# Tuning a minibinder against a bacterial acyltransferase

The target is a bacterial acyltransferase, or possibly one domain of it: MIDKGAELVIGDNVELRRNLEIRVHQSSKVEIQSNVRLDRGVRILSTNSATILLEEGVRVGLYSVLNGGDSIKVGRKSLISGFVYLQTSMHGFKNKEVEVQAQGYEHAPVRLESDCWLGTHVVVLPGVTLGKGVVVGSNAVVSKSVEEYKVVGGIPAKEIKERG

The starting design is a 68-residue minibinder: GFDDEFFGDDLDPEELKQMFQQTIKALEQYVKETENEEERENLKAIIEDIKEHMEEMIEEFEEEEAEQ

Modelled complex:
């Protein structure tokens, strides 16, 4: 589903498996560059004025969700396994210093640089950037940005080691 | 792998539900283990949005199966 003000761009040699869903709402954009593979059941949701960019050679595994209330970038050749959730929205009744009626959705982008690898069932929370070559172990919840070439895991994700 | 080979084309609704629930359990564990009260409340709000979306996806999948 694509709203009138929204844009979907799909590059060459993109593989789209069945039960995949792409929703591009409002004035947002989804760009899927060449050689990207989106597996069965993947959900890509773009709203507001966000941009979801899947760079060349990215693979996204079964039933993973890219929830783009703010922008999401997945850098070249990054590998997202199945049942991963990238979240950019925060449901609002923030802290006690803010009146309930002033609450609404807040958003922060999620960025994966090139050559990242996310294991299955990883959740990446709003505002997180994963540097180049970051590896995230399965079942991790990533709440803070990770420097390039680190291996992280656990809940919340913490550094285990550096890549090779 | 990433391909259908791991789950094939015959993933049943109960298996799909269990896979989403695994992610929900991880989020709930994170909330329980977060000691700072302000940080925990912020996490609860984010996590509730994710849980609601996943539960909607499970319902959508179950409705599709029932209509077949």
């Amino acid at each position: 589903m694509i709203d009138k003000g929204a844009e979907l761009v799909i590059g060459d040699n993109v593989e789209l498996r069945r039960n995949l869903e792409i929703r591009v709402h409002q004035s947002s954009k989804v760009e899927i560059q060449s050689n990207v593979r989106l597996d069965r059941g993947v959900r890509i949701l773009s709203t507001n004025s966000a941009t979801i960019l899947l760079e060349e050679g990215v693979r996204v595994g079964l039933y993973s969700v890219l929830n783009g209330g703010d922008s999401i970038k997945v850098g070249r050749k990054s590998l997202i396994s199945g049942f991963v959730y990238l979240q950019t929205s925060m449901h609002g009744f923030k802290n006690k210093e803010v009146e309930v009626q002033a609450q609404g959705y807040e958003h922060a982008p999620v960025r994966l640089e090139s050559d990242c690898w996310l294991g299955t069932h990883v959740v990446v929370l709003p505002g997180v950037t994963l540097g180049k070559g970051v590896v995230v172990g399965s079942n991790a919840v990533v709440s803070k940005s990770v420097e390039e070439y680190k291996v992280v895991g656990g809940i919340p994700a913490k550094e285990i080691k550096e890549r090779g | 792998g990433f391909d259908d080979e791991f789950f094939g084309d015959d993933l049943d609704p109960e298996e799909l539900k269990q896979m989403f629930q695994q992610t929900i359990k991880a989020l709930e564990q994170y909330v329980k283990e977060t000691e700072n009260e302000e940080e925990r409340e912020n996490l609860k709000a984010i996590i509730e949005d994710i849980k609601e979306h996943m539960e909607e996806m499970i319902e959508e999948f179950e409705e599709e199966e029932a209509e077949q």

The binder has an opening loop and two helices, which lie across the target's strands and neighboring loops. Helix 1 puts Leu16 and Phe20 against target Tyr63 and Phe83, while farther along, Leu27 and Tyr30 cover a patch around target Val141. Helix 2 brings Ile50, His53 and Met54 to target Tyr85. The binder's acidic loop reaches toward target Arg17, Arg18 and Arg40.

Every structure and every effect on binding described here comes from computation, and none has been measured. Each variant is made from the best design so far and compared with it.

1. First up are Q22I, T23V, E33D and E38G. The predicted call is no real change in binding. Ile22 still rests on target His121 but loses the glutamine's hydrogen bond to target Asn139, and Val23 now leans on His121 too. Asp33 and Gly38 only graze the target. Extra nonpolar contact may offset the lost bond. These mutations are not kept.

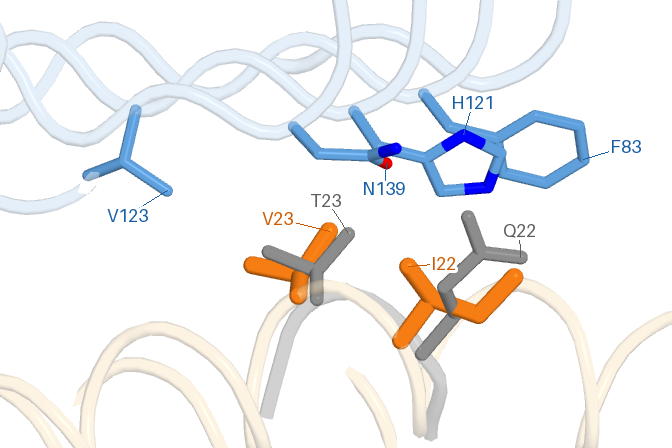
T23V and Q22I near target Phe83, His121, Val123 and Asn139, with old side chains in gray, new ones in orange and target residues in blue. In every panel, a dashed line is a polar contact in that particular model; some don't hold up in repeat predictions, and the text doesn't count them.

2. For F2L, Q22S, T23Y and E41L, the binding prediction is much weaker. The variant has no reliable pose, so its contacts can't be read. Thr23 sat close to target Phe83, His121 and Val123, where a tyrosine might not fit, and serine may be too short to replace Gln22. Neither can be singled out, and the set is dropped.

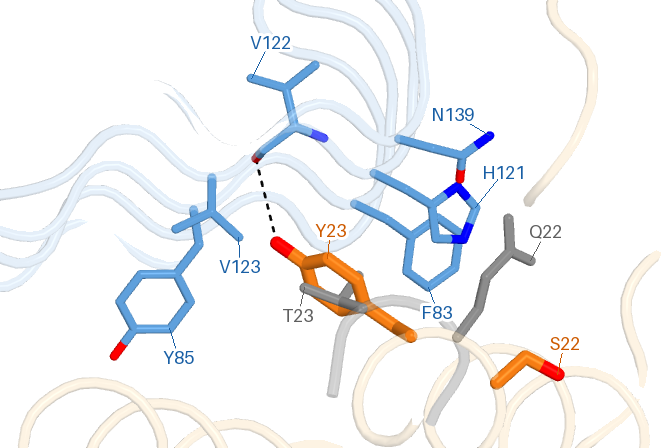
T23Y and Q22S, with target Phe83, Tyr85, His121 and Asn139 among the residues shown.

3. If you make F7W, D9W, N42Y and M57Y, predicted binding falls sharply. The model cannot place this binder with confidence. Phe7 had been lying on target Leu62 and Phe83, Asp9's backbone bonded to target Arg18 and Arg40, and Met57 rested on target Arg43 and Val65. Large rings may crowd these occupied spots. The starting design stays.

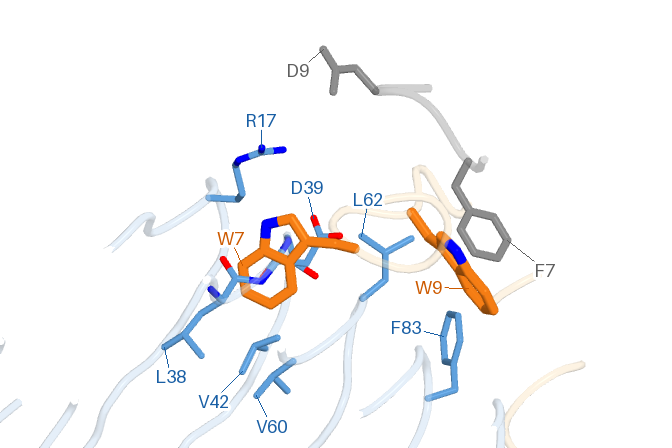
F7W and D9W laid onto the earlier design's pose, near target Arg17, Arg40, Leu62 and Phe83.

4. Together, L16E, E38D, E41D and E60T are predicted to disfavor binding, and no dependable pose emerges. One suspect is Glu16, which puts a charge where leucine met the rings of target Tyr63 and Phe83. Burying a carboxylate without a partner is costly, although the other mutations could contribute. None is carried forward.

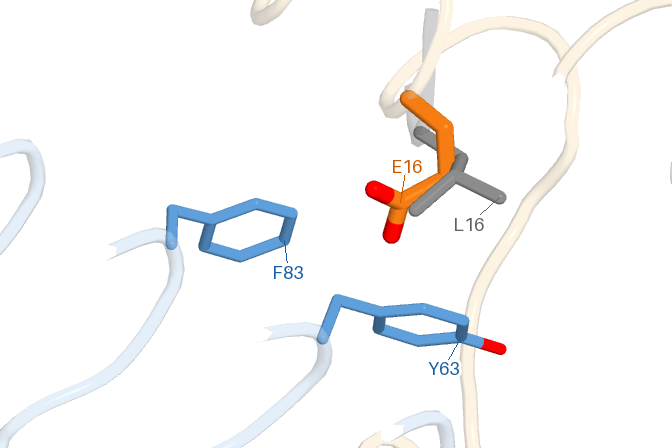
L16E laid onto the earlier design's pose, beside target Tyr63 and Phe83.

5. The computed affinity of the I46V variant comes out about even. Isoleucine touched target Met90 and Pro126, while the shorter valine touches Met90 and Gln87. Elsewhere, binder Phe61 and Glu64 pick up contacts with target Arg40 and Asn19, respectively. This spot seems to accept either branched hydrophobic residue, and Ile46 stays.

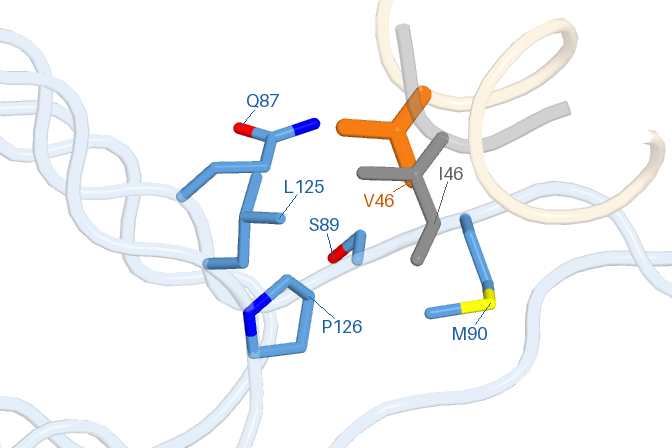
I46V among target Gln87, Ser89, Met90, Leu125 and Pro126.

6. Next is F20R, and the predicted call is reduced binding. Phenylalanine lay against target Tyr63 and Phe83. Arginine gives up that packing for a hydrogen bond to the backbone of Tyr63, and the binder's Asp9 loses its backbone bond to target Arg18. Despite some new packing elsewhere, a polar bond seems a poor exchange for a ring in this aromatic patch. Phe20 stays.

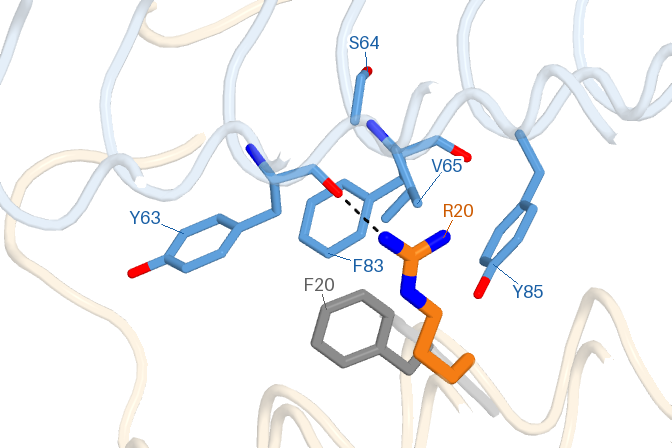
F20R beside target Tyr63, Ser64, Val65, Phe83 and Tyr85.

7. For H53I, the binding prediction improves. Histidine touched and hydrogen-bonded to target Tyr85, whereas isoleucine settles against target Val65. Matching one branched hydrocarbon with another plausibly buries this surface better, and with less cost for shedding water. The gain comes even though the binder's loop loses some contact with target Phe83 and Arg18. H53I is carried forward.

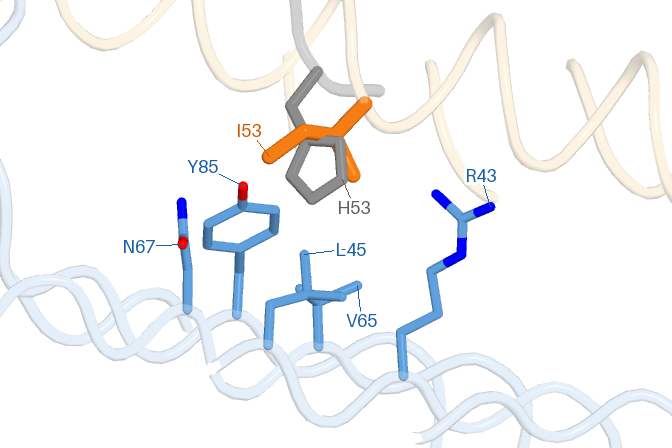
H53I with target Arg43, Leu45, Val65, Asn67 and Tyr85.

8. Make D3F in this binder and predicted binding stays put. Neither the aspartate nor the phenylalanine holds a lasting contact with the target, so the new ring has no evident partner here. Binder Asp9 also loses a salt bridge to target Arg18, with little apparent consequence. The mutation is not kept.

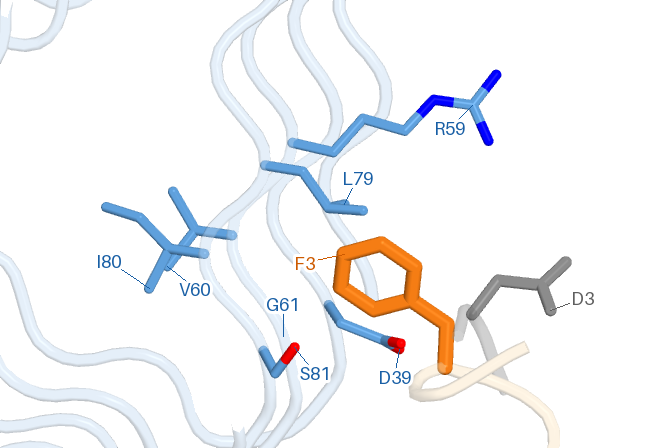
D3F with nearby target residues, including Asp39, Arg59, Gly61 and Ser81.

9. G8R, in the binder's opening loop, has a neutral influence on predicted binding. Glycine's backbone bonded to target Arg40, while arginine instead lies against target Leu62, presumably using its hydrocarbon stem. That looks like an even trade, so Gly8 remains.

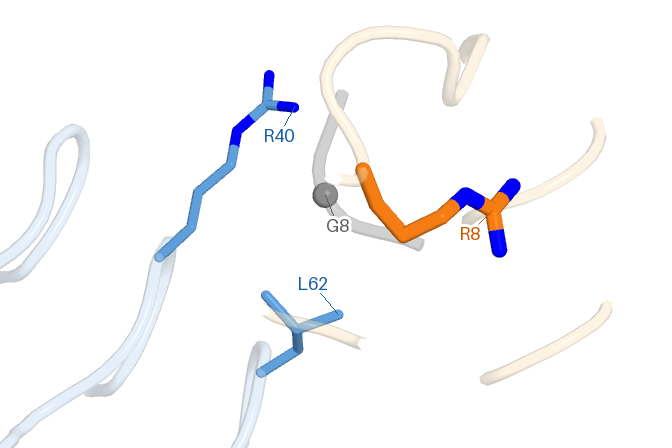
G8R beside target Arg40 and Leu62.

10. The modelled affinity of the E52Q variant is about level with the best design so far. Neither side chain steadily engages the target, which probably explains why removing the charge matters little. Binder Asp9 swaps its salt bridge with target Arg18 for a backbone bond to target Arg40. Glu52 stays.

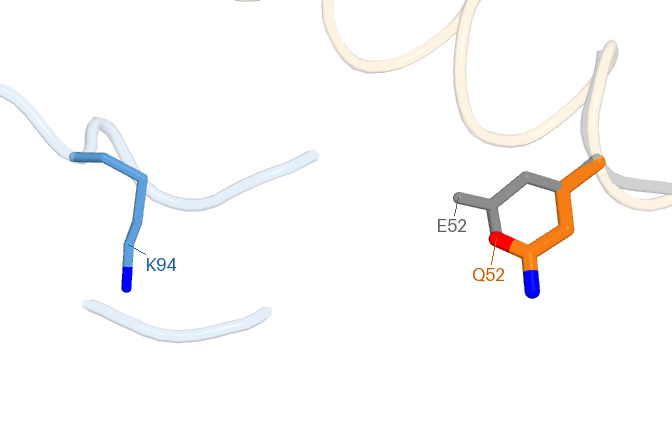
E52Q and target Lys94.

11. Now for F2D, where the predicted call is essentially unchanged binding. In the best design so far, Phe2 rests on target Gly61 and Ser81. Aspartate lets go, and the binder's loop also loses bonds to target Arg18 and Arg40. The contacts don't explain why this costs so little, though a mobile chain end may contribute little to begin with. Phe2 is retained.

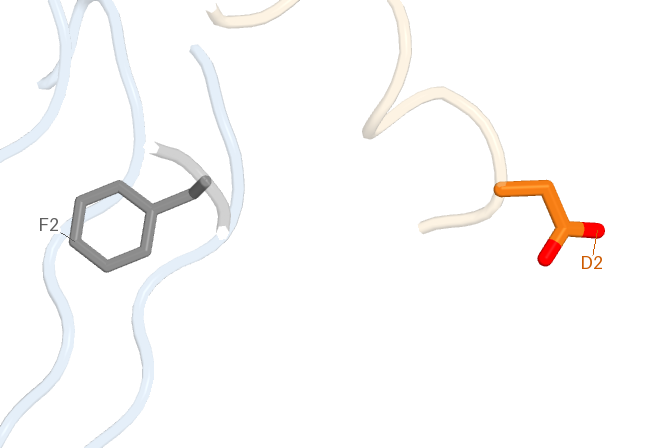
F2D, with the old binder laid onto the new pose and no target residue close enough to draw.

12. For L16I, Q22N, M54P and E60P, the binding prediction is far weaker, with no trustworthy pose. Both prolines land in helix 2, where they remove backbone hydrogen bond donors and could bend or break the helix. Pro60 also removes the acid that paired with target Arg23 and Arg43. The set says little about Ile16 or Asn22 individually, and it is discarded.

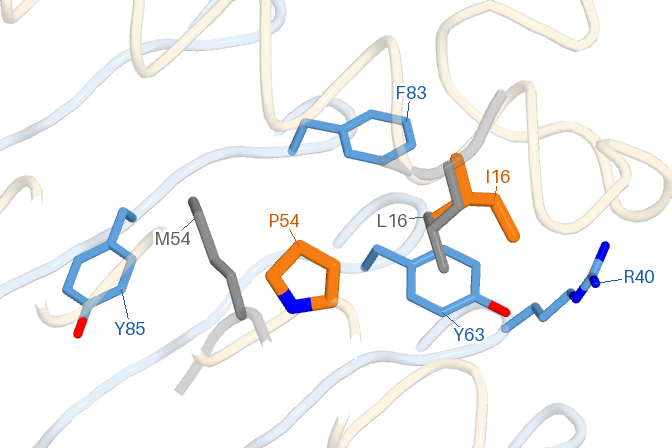
L16I and M54P near target Arg40, Tyr63, Phe83 and Tyr85.

13. If you make D49E, predicted binding holds steady. Aspartate rested against target His91, and the longer glutamate reaches target Asn67 and Gln87 to form hydrogen bonds. Such bonds often replace ones already made with water, which may be why they bring no clear gain. Asp49 stays.

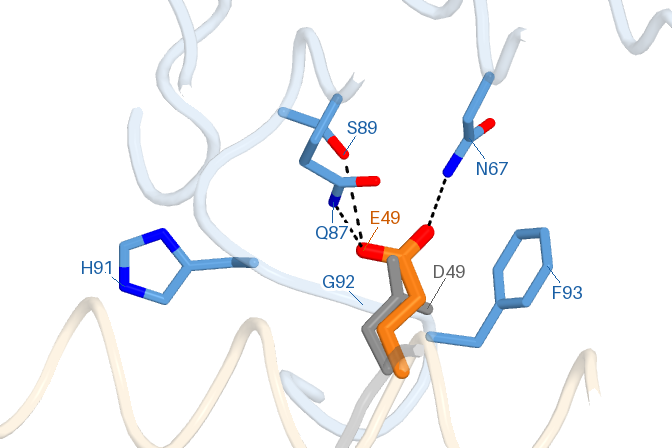
D49E with target Asn67, Gln87, Ser89 and His91 among the residues shown.

14. M19H, within the binding face of helix 1, is predicted to favor binding. Methionine touched target Phe83 and His121 and bonded to His121 through the backbone. Histidine keeps both neighbors and hydrogen-bonds to His121 as well. A flat ring with polar nitrogens seems well matched to this partly aromatic, partly polar spot, even though binder Leu16 slips off Phe83. M19H joins H53I.

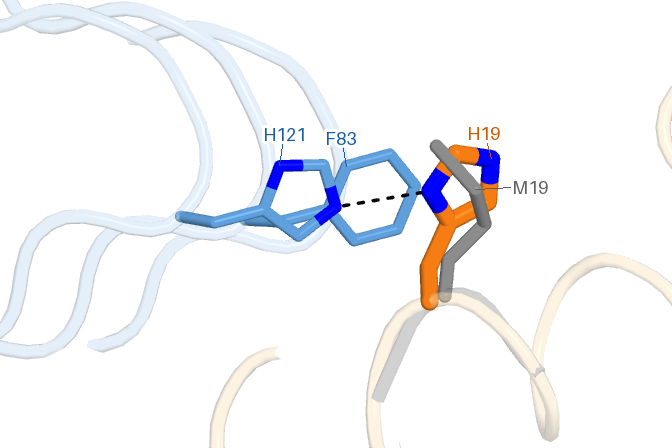
M19H beside target Phe83 and His121.

15. The computed affinity of the variant with D3F, A26N, M54Q and E60D comes out ahead. Ala26 only brushed the target, but Asn26 hydrogen-bonds to target Asn139 and the backbone of His121, and rests on target Ile155. Meanwhile, binder Gln22 gives up its own bond to Asn139. Gln54 bonds to target Tyr85, which methionine hardly reached. Phe3 now finds target Trp117, and Asp60 keeps the salt bridge to target Arg43 while losing the one to Arg23. The new polar contacts are an appealing explanation, but no single mutation can take the credit, and D3F alone was neutral in an earlier background. All four are carried forward.

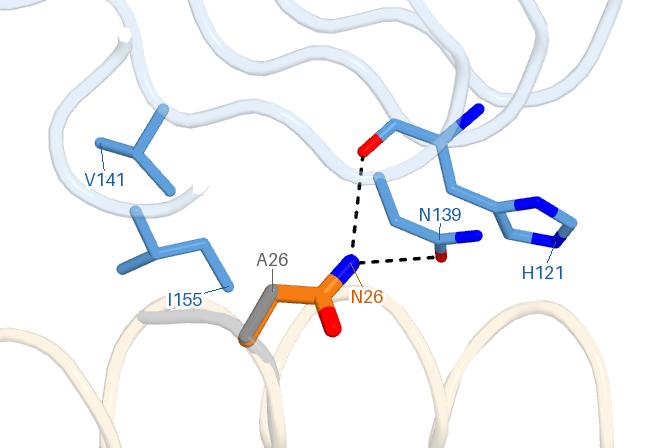
A26N with target His121, Asn139, Val141 and Ile155.

16. Next comes A45G, and the predicted call is little change in binding. Removing the methyl group leaves only a glancing contact with target His91, and binder Tyr30 loses touch with target Leu125. Neither contact appears essential. Ala45, generally the better helix former, stays.

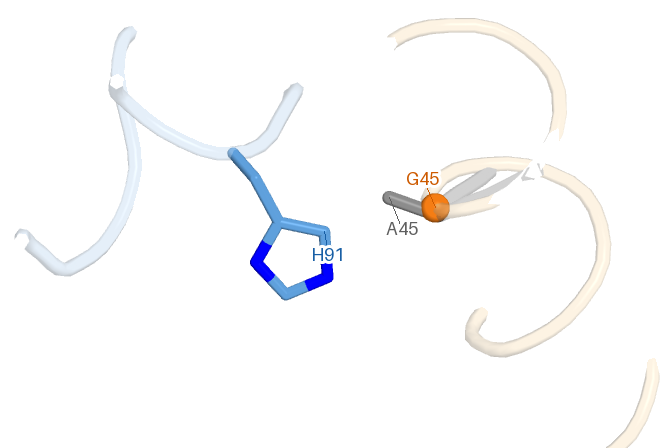
A45G beside target His91.

17. For L16Q, the binding prediction is much weaker. Leucine nestled against target Tyr63 and Phe83, but glutamine holds on to neither. Binder Leu11 moves from Tyr63 to Phe83, and binder Asp9 loses its salt bridge to target Arg18. This lone mutation suggests that the patch needs a nonpolar partner at position 16, consistent with the earlier loss in the set containing L16E. Leu16 stays.

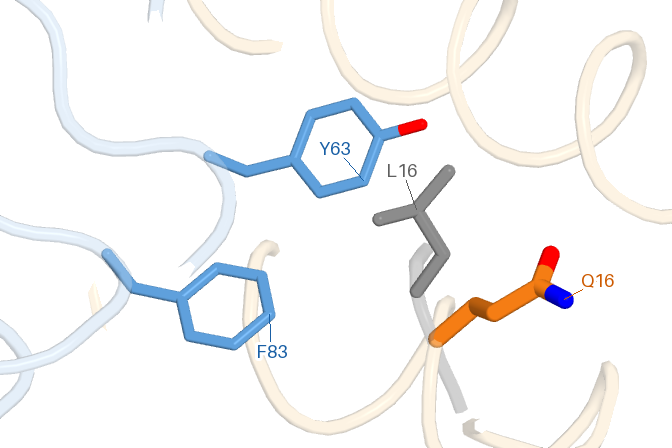
L16Q beside target Tyr63 and Phe83.

18. Make E33V and predicted binding stays about where it was. Glutamate skimmed target Ile155, and valine only skims Ile155 and Pro156. The position seems too far out on the rim for a hydrophobic side chain to bury much surface. Glu33 is retained.

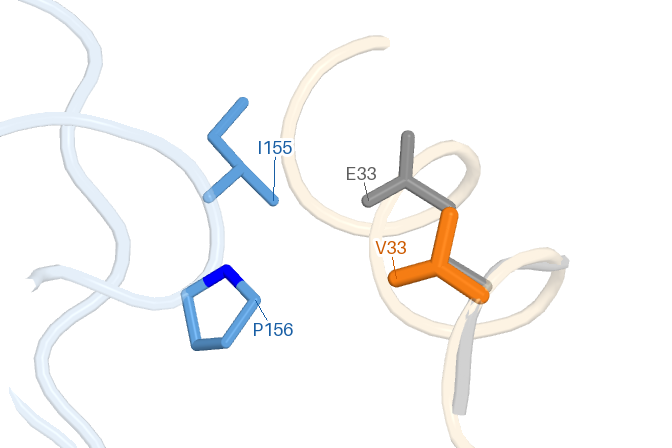
E33V near target Ile155 and Pro156.

19. H19S, in helix 1, is predicted to disfavor binding. Serine still hydrogen-bonds to target His121 but loses the ring's packing against it and target Phe83. The pose shifts, and binder Leu11 and Leu16 both come off target Tyr63. Read alongside M19H, this suggests that position 19 needs bulk as well as a hydrogen bond. His19 stays.

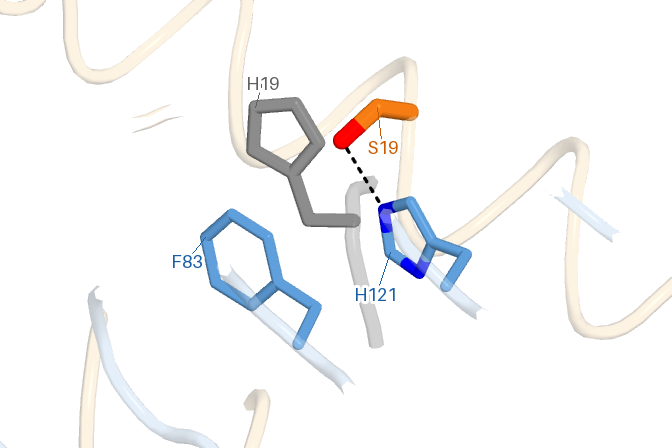
H19S beside target Phe83 and His121.

The best design overall is variant 15, which carries D3F, M19H, A26N, H53I, M54Q and E60D: GFFDEFFGDDLDPEELKQHFQQTIKNLEQYVKETENEEERENLKAIIEDIKEIQEEMIEDFEEEEAEQ

Its predicted binding is far better than the starting design's, and its interface is modelled with confidence.

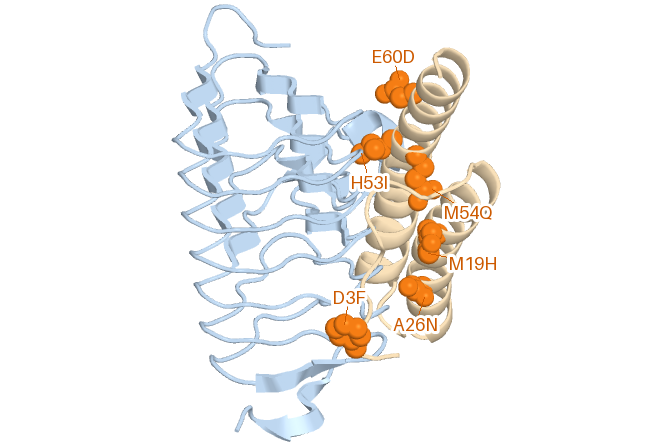
The whole final complex, with the target in pale blue, the binder in pale orange and side chains that differ from the start as orange spheres.

So what does this target want? Above all, the predictions favor nonpolar cover for target Tyr63 and Phe83, supplied by binder Leu16 and Phe20. Next door, position 19 does best with histidine, which both fills the space and bonds to target His121. On helix 2, the predictions prefer isoleucine at 53, against target Val65, to the original histidine. These positions have the clearest evidence because each was changed alone.

The favored design also has amides at 26 and 54, bonding to target His121, Asn139 and Tyr85, a ring at 3 against target Trp117, and an acid at 60 facing target Arg43. Those four are supported only as a group. Binder Leu27 and Tyr30 cover the patch around target Val141, and Glu64 and Glu65 pair with target arginines, though none of these was varied.

The predictions argue against polar or charged replacements at 16 and 20 and against a small side chain at 19. Less directly, they warn against prolines in helix 2 and against adding several large rings at occupied positions. The substitutions tried singly at 2, 8, 33, 45, 46, 49 and 52 make little predicted difference, so the aromatic patch and its neighbors are the parts to protect first.